The target is a DNA binding domain-containing protein of the excisionase family, from Brevibacterium.

Target sequence: MPNTKNSTLTEFPTQTIATAAKTTGLSEITIRRHIANGDLPAYKIGRRVRIADSDLLALYTPIPAYGG

Starting minibinder sequence: SNYISEEQLQRILKLMVRVLAARVPDDPEAMALLEKGQASDDVLEIARIIHKVLKRHPELLHKVKPQARTLASYSNVSPEVREVLQKIANGQ

Here is the predicted structure of the unmutated complex.
């Protein structure tokens, strides 16, 4: 079995909008705005919106990848 | 010059911890370090933990390198924290 690169746990988007806001210190409205603008990838898994930690971290880049 | 609050610095460092933790589940020593970083309120300790894990797993450096460089550039980051972030950003 493949056992390193494609682990669902290592790449699964575990954050919700609420936990992403808490983790980053941004408001939920701001998180939703980044999703709507395309600055922050988000995934629908069932009825829930989920966000990967690495995508949240990418908001803090030296060159703005999002309009703020 | 840019300024970052202590709270924001802590939050970003802990997010780095989470990103790395998702990618070293088969290394119990790295996982134990990252769990300690997640529980810490000391930004220097968290930064040192991140650096130590990246020395064990240099293939993961690209996951945090741009953000480490950004954090190191803030004017109000302490000299000790900046030094660790610069080592991370330089792959040292």
């Amino acid at each position: 079995m493949p056992n390193t690169k494609n682990s669902t746990l290592t790449e699964f988007p575990t954050q919700t909008i609420a936990t992403a806001a808490k983790t980053t210190g941004l408001s939920e409205i701001t998180i939703r705005r980044h999703i709507a603008n395309g600055d922050l990838p988000a995934y629908k898994i069932g009825r829930r919106v989920r966000i990967a930690d690495s995508d949240l971290l990418a908001l803090y880049t030296p060159i703005p990848a999002y309009g703020g | 010059s840019n300024y970052i609050s202590e709270e924001q610095l802590q939050r970003i460092l802990k997010l780095m911890v989470r990103v790395l933790a998702a990618r070293v589940p088969d290394d119990p020593e790295a996982m134990a370090l990252l769990e300690k970083g997640q529980a810490s309120d000391d930004v220097l300790e968290i930064a040192r933990i991140i650096h130590k894990v990246l020395k064990r797993h240099p293939e993961l450096l690209h996951k945090v390198k741009p953000q480490a460089r950004t954090l190191a550039s803030y004017s109000n980051v302490s000299p000790e924290v900046r030094e660790v972030l610069q080592k991370i950003a330089n792959g040292q």

All structures and binding outcomes here are computational predictions, and none comes from an experiment.

Q: What happens when the starting binder takes the mutation L15A in helix 1?

A: The candidate is predicted to bind far more weakly. In the starting design, binder L15 nestles against target T23, D53, L56 and L57. With alanine there, the binder has no reliable placement on the target. A lone methyl group probably cannot fill the space that leucine occupies beside the two target leucines. The starting design remains the incumbent, the best so far and the base for the next candidate.

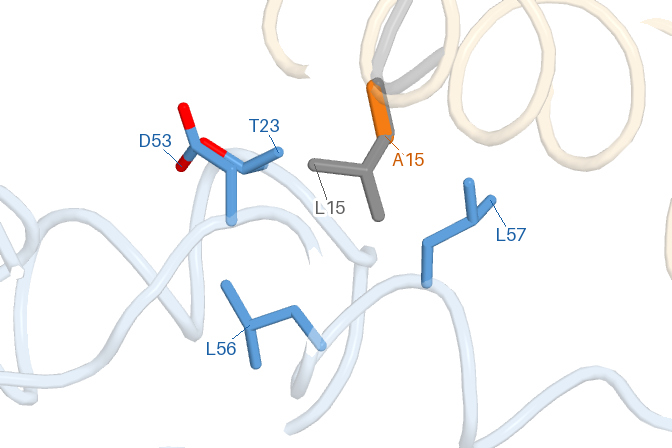
L15A on the incumbent's pose, with the old side chain in gray, the new one in orange, and target T23, D53, L56 and L57 in blue. Dashes in these pictures mark polar contacts in a single prediction; the discussion ignores those that don't recur across predictions.

Q: How does the binder fare with I12Q, L15M, P25K and P66R together?

A: It is a much poorer predicted binder, and the incumbent stays. Before the change, binder I12 rests on target Y60 and binder L15 on the patch around target L56 and L57. Binder P66 in helix 4 only grazes target P62, while the loop residue P25 has no lasting contact. The candidate has no dependable pose. Making position 12 polar while reshaping position 15 may spoil the hydrophobic packing, but no single mutation can be blamed.

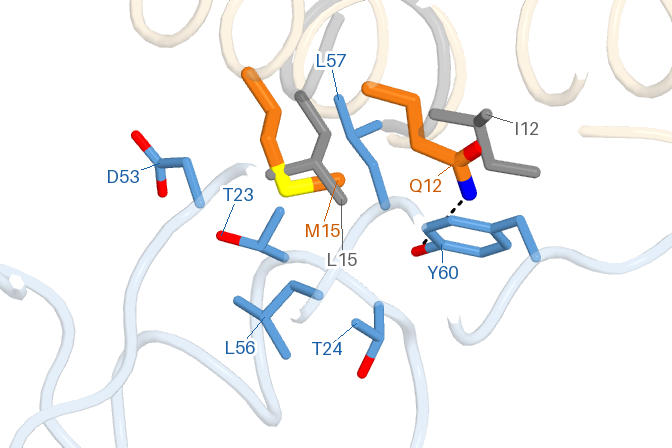
L15M and I12Q beside target T23, T24, D53, L56, L57 and Y60.

Q: What does T70V do in helix 4?

A: It is computed to be about neutral and is not kept. Binder T70 only brushes target Y60, T61 and P62. Valine, similar in size but nonpolar, settles against Y60 and P62. Meanwhile, binder Q8 loses its hydrogen bond to target Y60, so the gain and the loss may cancel.

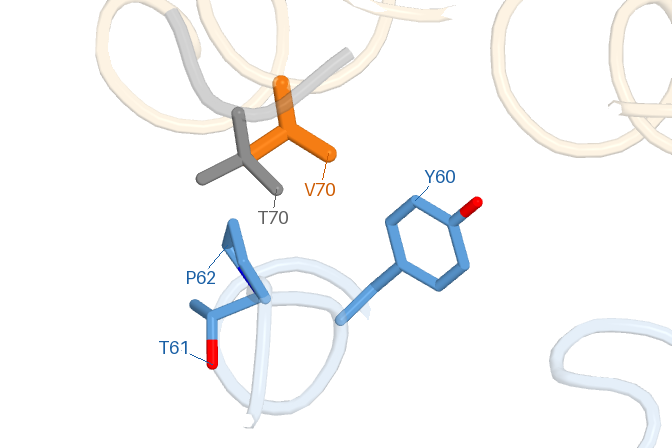
T70V beside target Y60, T61 and P62.

Q: What about Q8R, R11D, I12W and A22K, all along helix 1?

A: This set is inferior by the score and is dropped. In the incumbent, binder Q8 hydrogen-bonds to target Y60, and binder I12 leans on the same tyrosine. Binder R11 lies against target T23 and G25, and binder A22 skims target T10. The candidate's placement is too uncertain to read new contacts. A bulky tryptophan could crowd the tyrosine, though the altered charges might matter just as much.

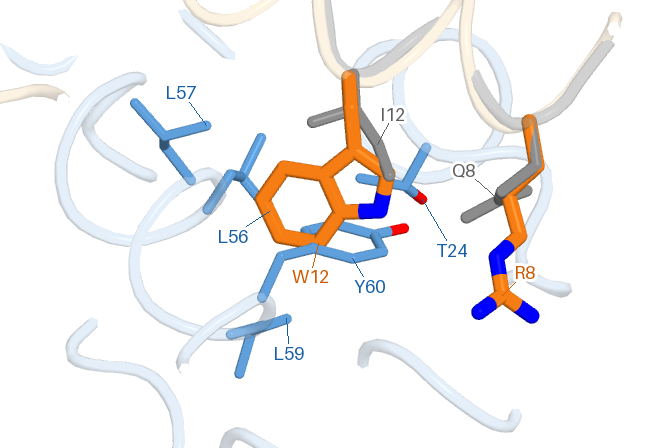
I12W and Q8R on the incumbent's pose, with target T24, L56, L57, L59 and Y60.

Q: How does an aromatic ring at binder position 15, L15F, compare with leucine?

A: L15F is computed to be strongly unfavorable, so leucine stays. Its packing against target T23, D53, L56 and L57 gives way to a complex that cannot be modelled with confidence. Phenylalanine is hydrophobic too, but larger and flatter. Taken with L15A, this suggests that the site selects for size and shape as well as greasiness.

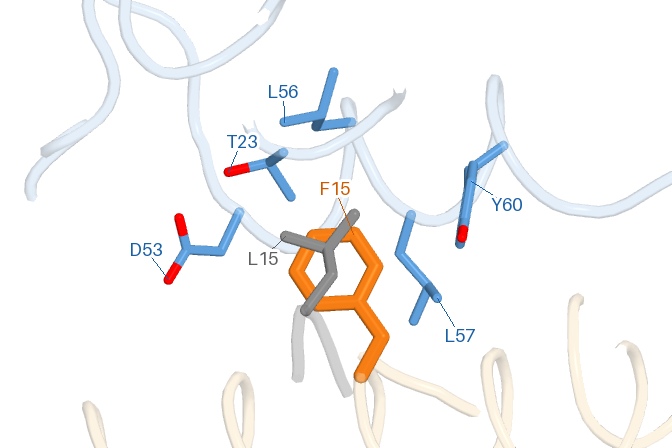
L15F among target T23, D53, L56, L57 and Y60.

Q: What is the effect of V64L in helix 4?

A: Predicted binding is essentially unchanged, and the incumbent stands. Either side chain makes only glancing contact with target L57. Elsewhere, binder P66 gains packing against target T61 and binder T70 against target Y60, while binder Q8 loses its hydrogen bond to Y60. Position 64 appears to be peripheral.

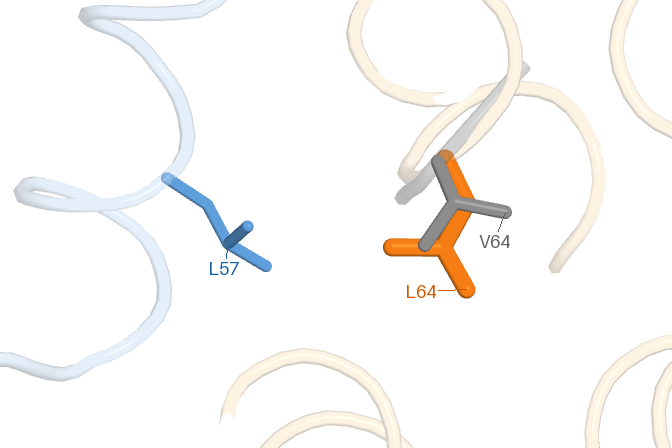
V64L near target L57.

Q: What comes of combining I12W, V19N, P66M and Q67V?

A: The combination is far inferior by the score and is discarded. In the incumbent, binder V19 sits against target D53, S54 and L57, binder I12 against target Y60, and binder Q67 against both L57 and Y60. Binder P66 hardly reaches target P62. No trustworthy pose emerges afterward. A polar asparagine facing target L57 is one plausible cause. I12W, now present in two unfavorable sets, is another, but neither is tested alone.

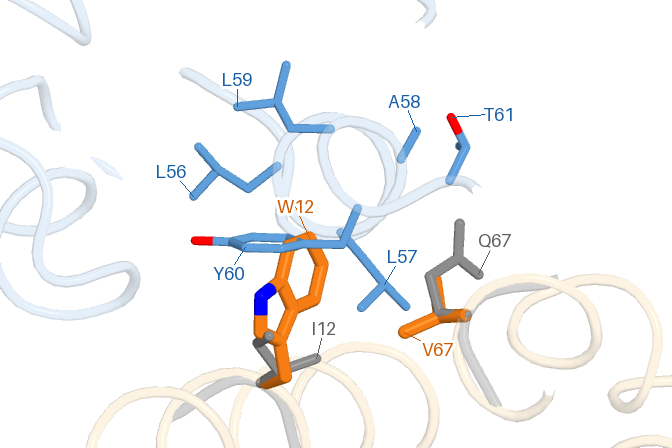
I12W and Q67V on the incumbent's pose, with target L56 through T61.

Q: How does the binder respond to Q67P in helix 4?

A: It is predicted to bind more tightly, and this candidate becomes the incumbent. Glutamine lies against target L57 and Y60, whereas proline keeps just the L57 contact. Over in helix 1, binder R23 gains a hydrogen bond to target S54. Proline often disrupts helices, but here its compact, nonpolar ring may suit the target leucine, and its rigid backbone may adjust how the binder sits.

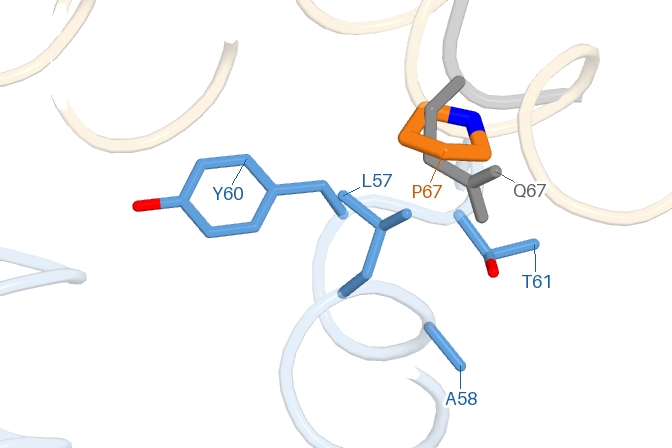
Q67P beside target L57, A58, Y60 and T61.

Q: With binder P67 in place, what does T70L do?

A: The candidate is level with the incumbent by the score and is not adopted. Binder T70 now touches target Y60 and hydrogen-bonds to its backbone. Leucine gives up that bond and lies against target Y60 and P62, while binder A22 picks up contact with target E11. Trading the polar bond for more packing seems to be an even exchange.

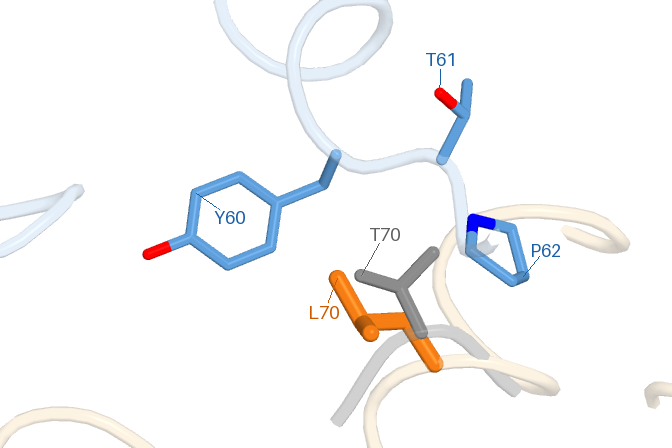
T70L beside target Y60, T61 and P62.

Q: Where do R11H, L15E, V19S and A22G take the design?

A: They make it a far poorer predicted binder, and none is kept. Binder L15 and V19 together cover target T23, D53, S54, L56 and L57. Binder R11 meets target K22 and T23, and binder A22 lightly touches target T10 and E11. The candidate cannot be placed reliably. Glutamate would put a negative charge beside target D53 and two leucines, serine would shrink the nonpolar surface, and glycine could loosen helix 1. Any of these may contribute.

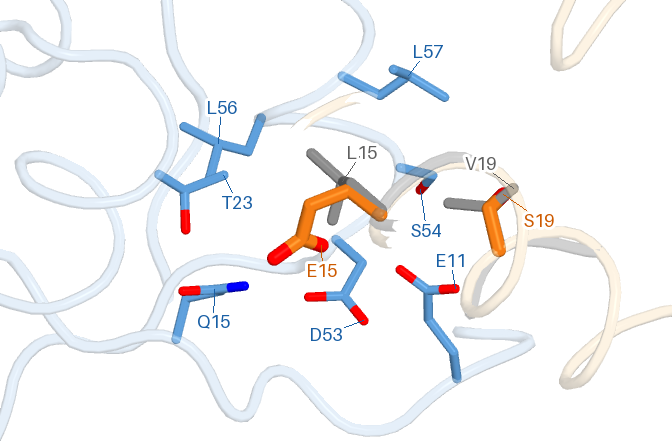
L15E and V19S on the incumbent's pose, with target residues including T23, D53, S54, L56 and L57.

Q: What follows from R18L in helix 1?

A: Binding is predicted to be much weaker, so arginine is retained. Binder R18 lies against target D53, forms a salt bridge with it, and hydrogen-bonds to target T14. A leucine side chain can make neither polar interaction, and the candidate has no well-defined pose. The likely lesson is that the target aspartate needs a charged partner when the binder covers it.

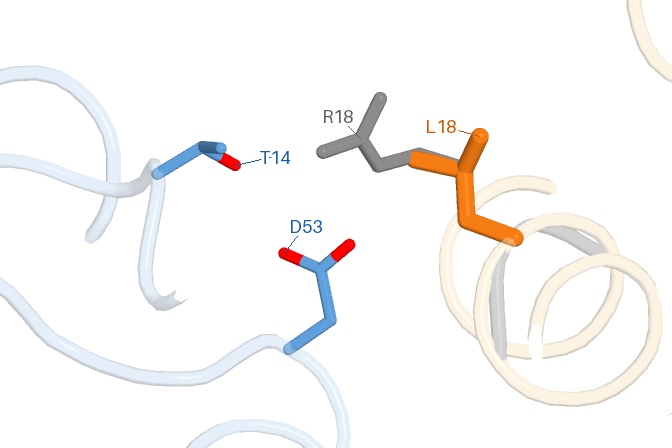
R18L on the incumbent's pose, with target T14 and D53.

Q: How does P66I in helix 4 turn out?

A: It is an equivalent predicted binder, and the incumbent holds. Binder P66 skirts target Y60, T61 and P62, while isoleucine makes firmer contact with T61. Binder Q8 also gains a hydrogen bond to the backbone of target T23, and binder T70 gains contact with target P62. These added contacts do not explain the flat result.

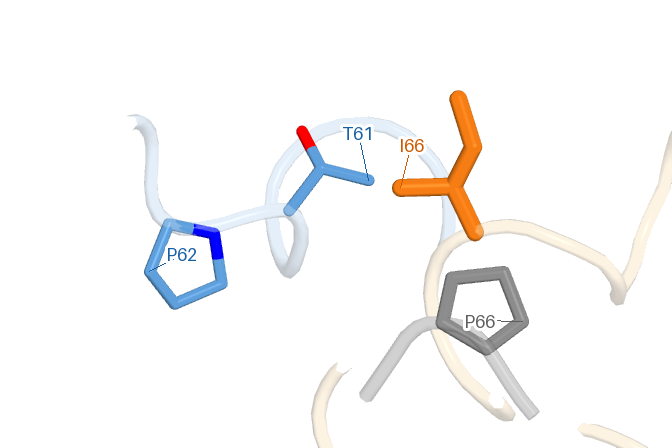
P66I beside target T61 and P62.

Q: What happens with R23N in the binder's helix 1?

A: The mutation is computed to be unfavorable and is left behind. Binder R23 forms a salt bridge with target E11 and a hydrogen bond with target S54. Asparagine keeps no consistent contact with the target. It lacks the positive charge and is probably too short to reach these partners.

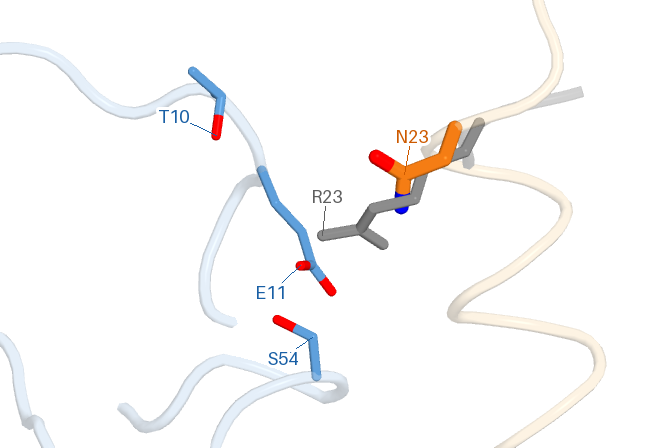
R23N near target T10, E11 and S54.

Q: What is the verdict on R11N, I12L, E35A and P66E together?

A: This candidate is superior by the score, and all four mutations pass into the new incumbent. Binder R11 lies against target K22 and T23, bringing two positive charges close together. Asparagine removes that pairing, keeps the T23 contact and hydrogen-bonds to the K22 backbone. Binder I12 touches target T23 and Y60, whereas leucine touches T24 and Y60, and binder Q8 also gains packing against T24.

In helix 4, binder E66 rests on target T61 and P62, which proline only grazed. Binder position 35, in helix 2, has no stable target contact either way. Relief of charge repulsion is an appealing explanation, but the credit belongs to the set.

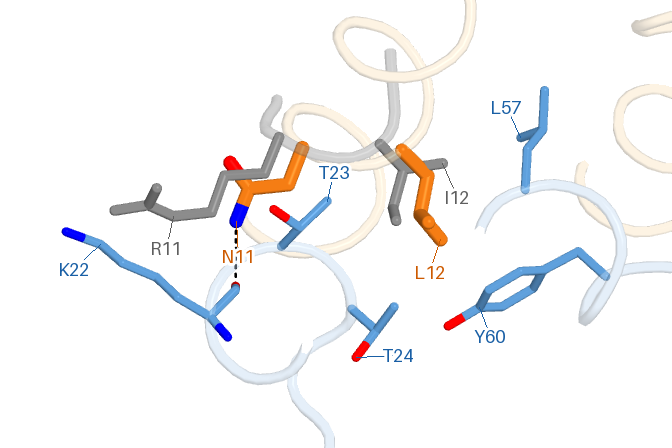
I12L and R11N beside target K22, T23, T24, L57 and Y60.

Q: How does T70V behave in this new background?

A: It is again computed to be roughly neutral, and threonine stays. Valine cannot make threonine's hydrogen bond to the backbone of target Y60, but it spreads its packing across target Y60, T61 and P62. Binder L12 loses contact with target T24. Position 70 seems to accept either a hydrogen bond or broader nonpolar contact.

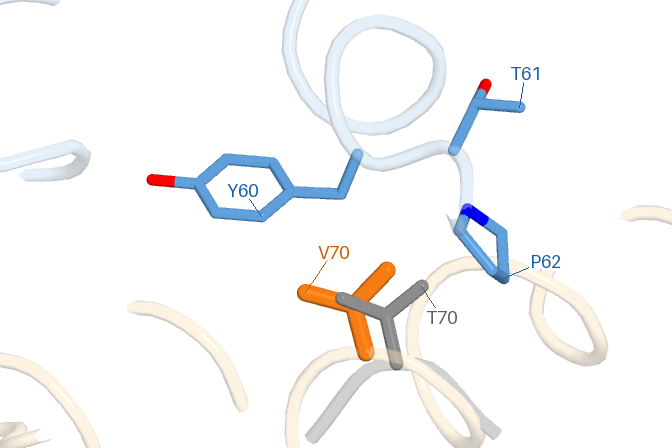
T70V with target Y60, T61 and P62.

Q: What do K63Y, V64L, T70V and Y74E do as a group?

A: The group is predicted to bind far more weakly and is set aside. Binder K63 and V64 only just reach target L57. Binder T70 hydrogen-bonds to the backbone of target Y60, a residue that binder Y74 brushes from a loop. The candidate yields no credible pose. V64L and T70V were each neutral alone, which points toward K63Y, Y74E or the combination. The faint original contacts at those two positions do not account for so large a drop.

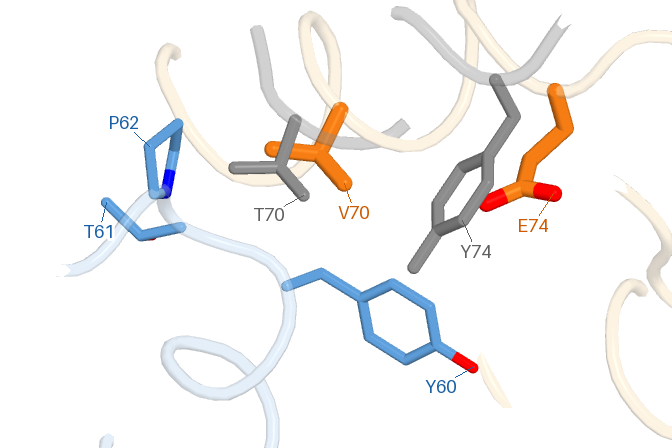
T70V and Y74E near target Y60, T61 and P62.

Q: What about L15G, H62A, K63V and Y74L?

A: Together they are computed to be highly unfavorable, leaving the incumbent in place. Binder H62 in helix 4 has no persistent target contact, and binder K63 and Y74 merely skim target L57 and Y60, respectively. Binder L15, however, is seated against target T23, D53, L56 and L57, and glycine removes that side chain entirely. The resulting pose is uncertain. Given L15A, L15G is the leading suspect, although it is not isolated here.

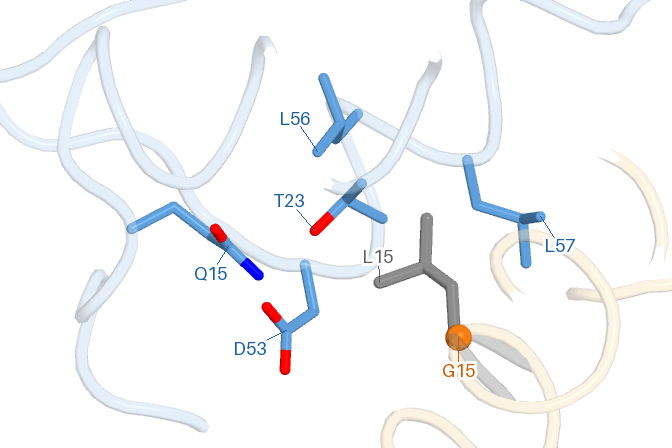
L15G on the incumbent's pose, with target Q15, T23, D53, L56 and L57.

Q: What does Q8T do in helix 1?

A: It gives a better predicted binder, which becomes the incumbent. Binder Q8 touches target T24 and hydrogen-bonds to its backbone. Threonine keeps the packing without the bond, and binder R69 loses its contact with target P62. The contacts do not explain the improvement. One possibility is that a shorter side chain gives up less freedom on binding.

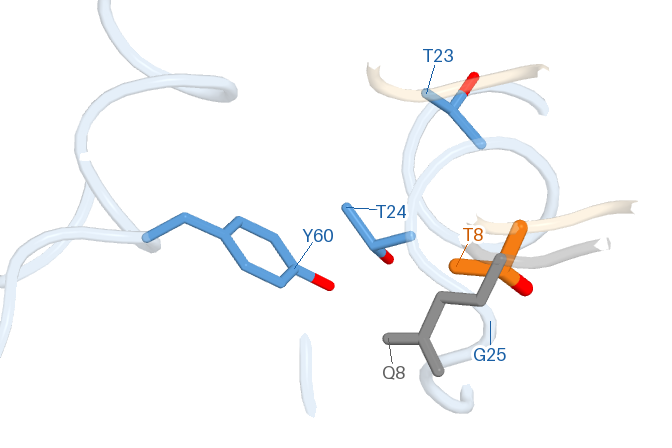
Q8T beside target T23, T24, G25 and Y60.

The best design overall carries Q8T, R11N, I12L, E35A, P66E and Q67P. It is predicted to bind far more tightly than the starting design, and its interface is modelled with confidence.

Final sequence: SNYISEETLQNLLKLMVRVLAARVPDDPEAMALLAKGQASDDVLEIARIIHKVLKRHPELLHKVKEPARTLASYSNVSPEVREVLQKIANGQ

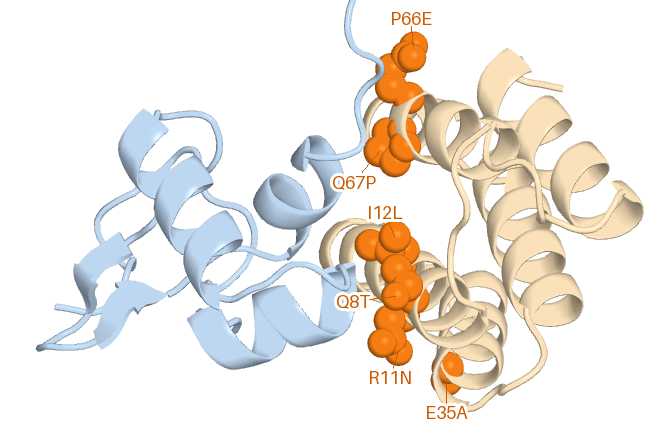
The whole final complex, with the target in pale blue, the binder in pale orange, and side chains that differ from the start as orange spheres.

The predictions favor a binder whose helix 1 presents a closely fitted aliphatic face. At its center, binder L15 meets target T23, D53, L56 and L57. Around it, binder M16 and V19 also cover target L57, and binder L12 reaches target T24 and Y60. Arginines are favored alongside this face: binder R18 pairs with target D53 and T14, and binder R23 with target E11 and S54. Toward the start of the helix, the preferred design has short, neutral polar residues, with binder T8 against target T24 and binder N11 against target T23.

On helix 4, the predictions favor proline at binder position 67, which lies against target L57 and Y60 in the final complex. Its neighbors are more permissive. Binder position 66 accommodates proline, isoleucine or glutamate near target T61 and P62, and position 70 accommodates threonine, valine or leucine against target Y60.

The clearest things to avoid, by these predictions, are shrinking binder L15, swapping it for an aromatic ring, and replacing R18 or R23 with an uncharged residue. Tryptophan at binder position 12, polar residues at 19, and joint changes at 63 and 74 also look risky, though that evidence comes only from candidates with several mutations at once.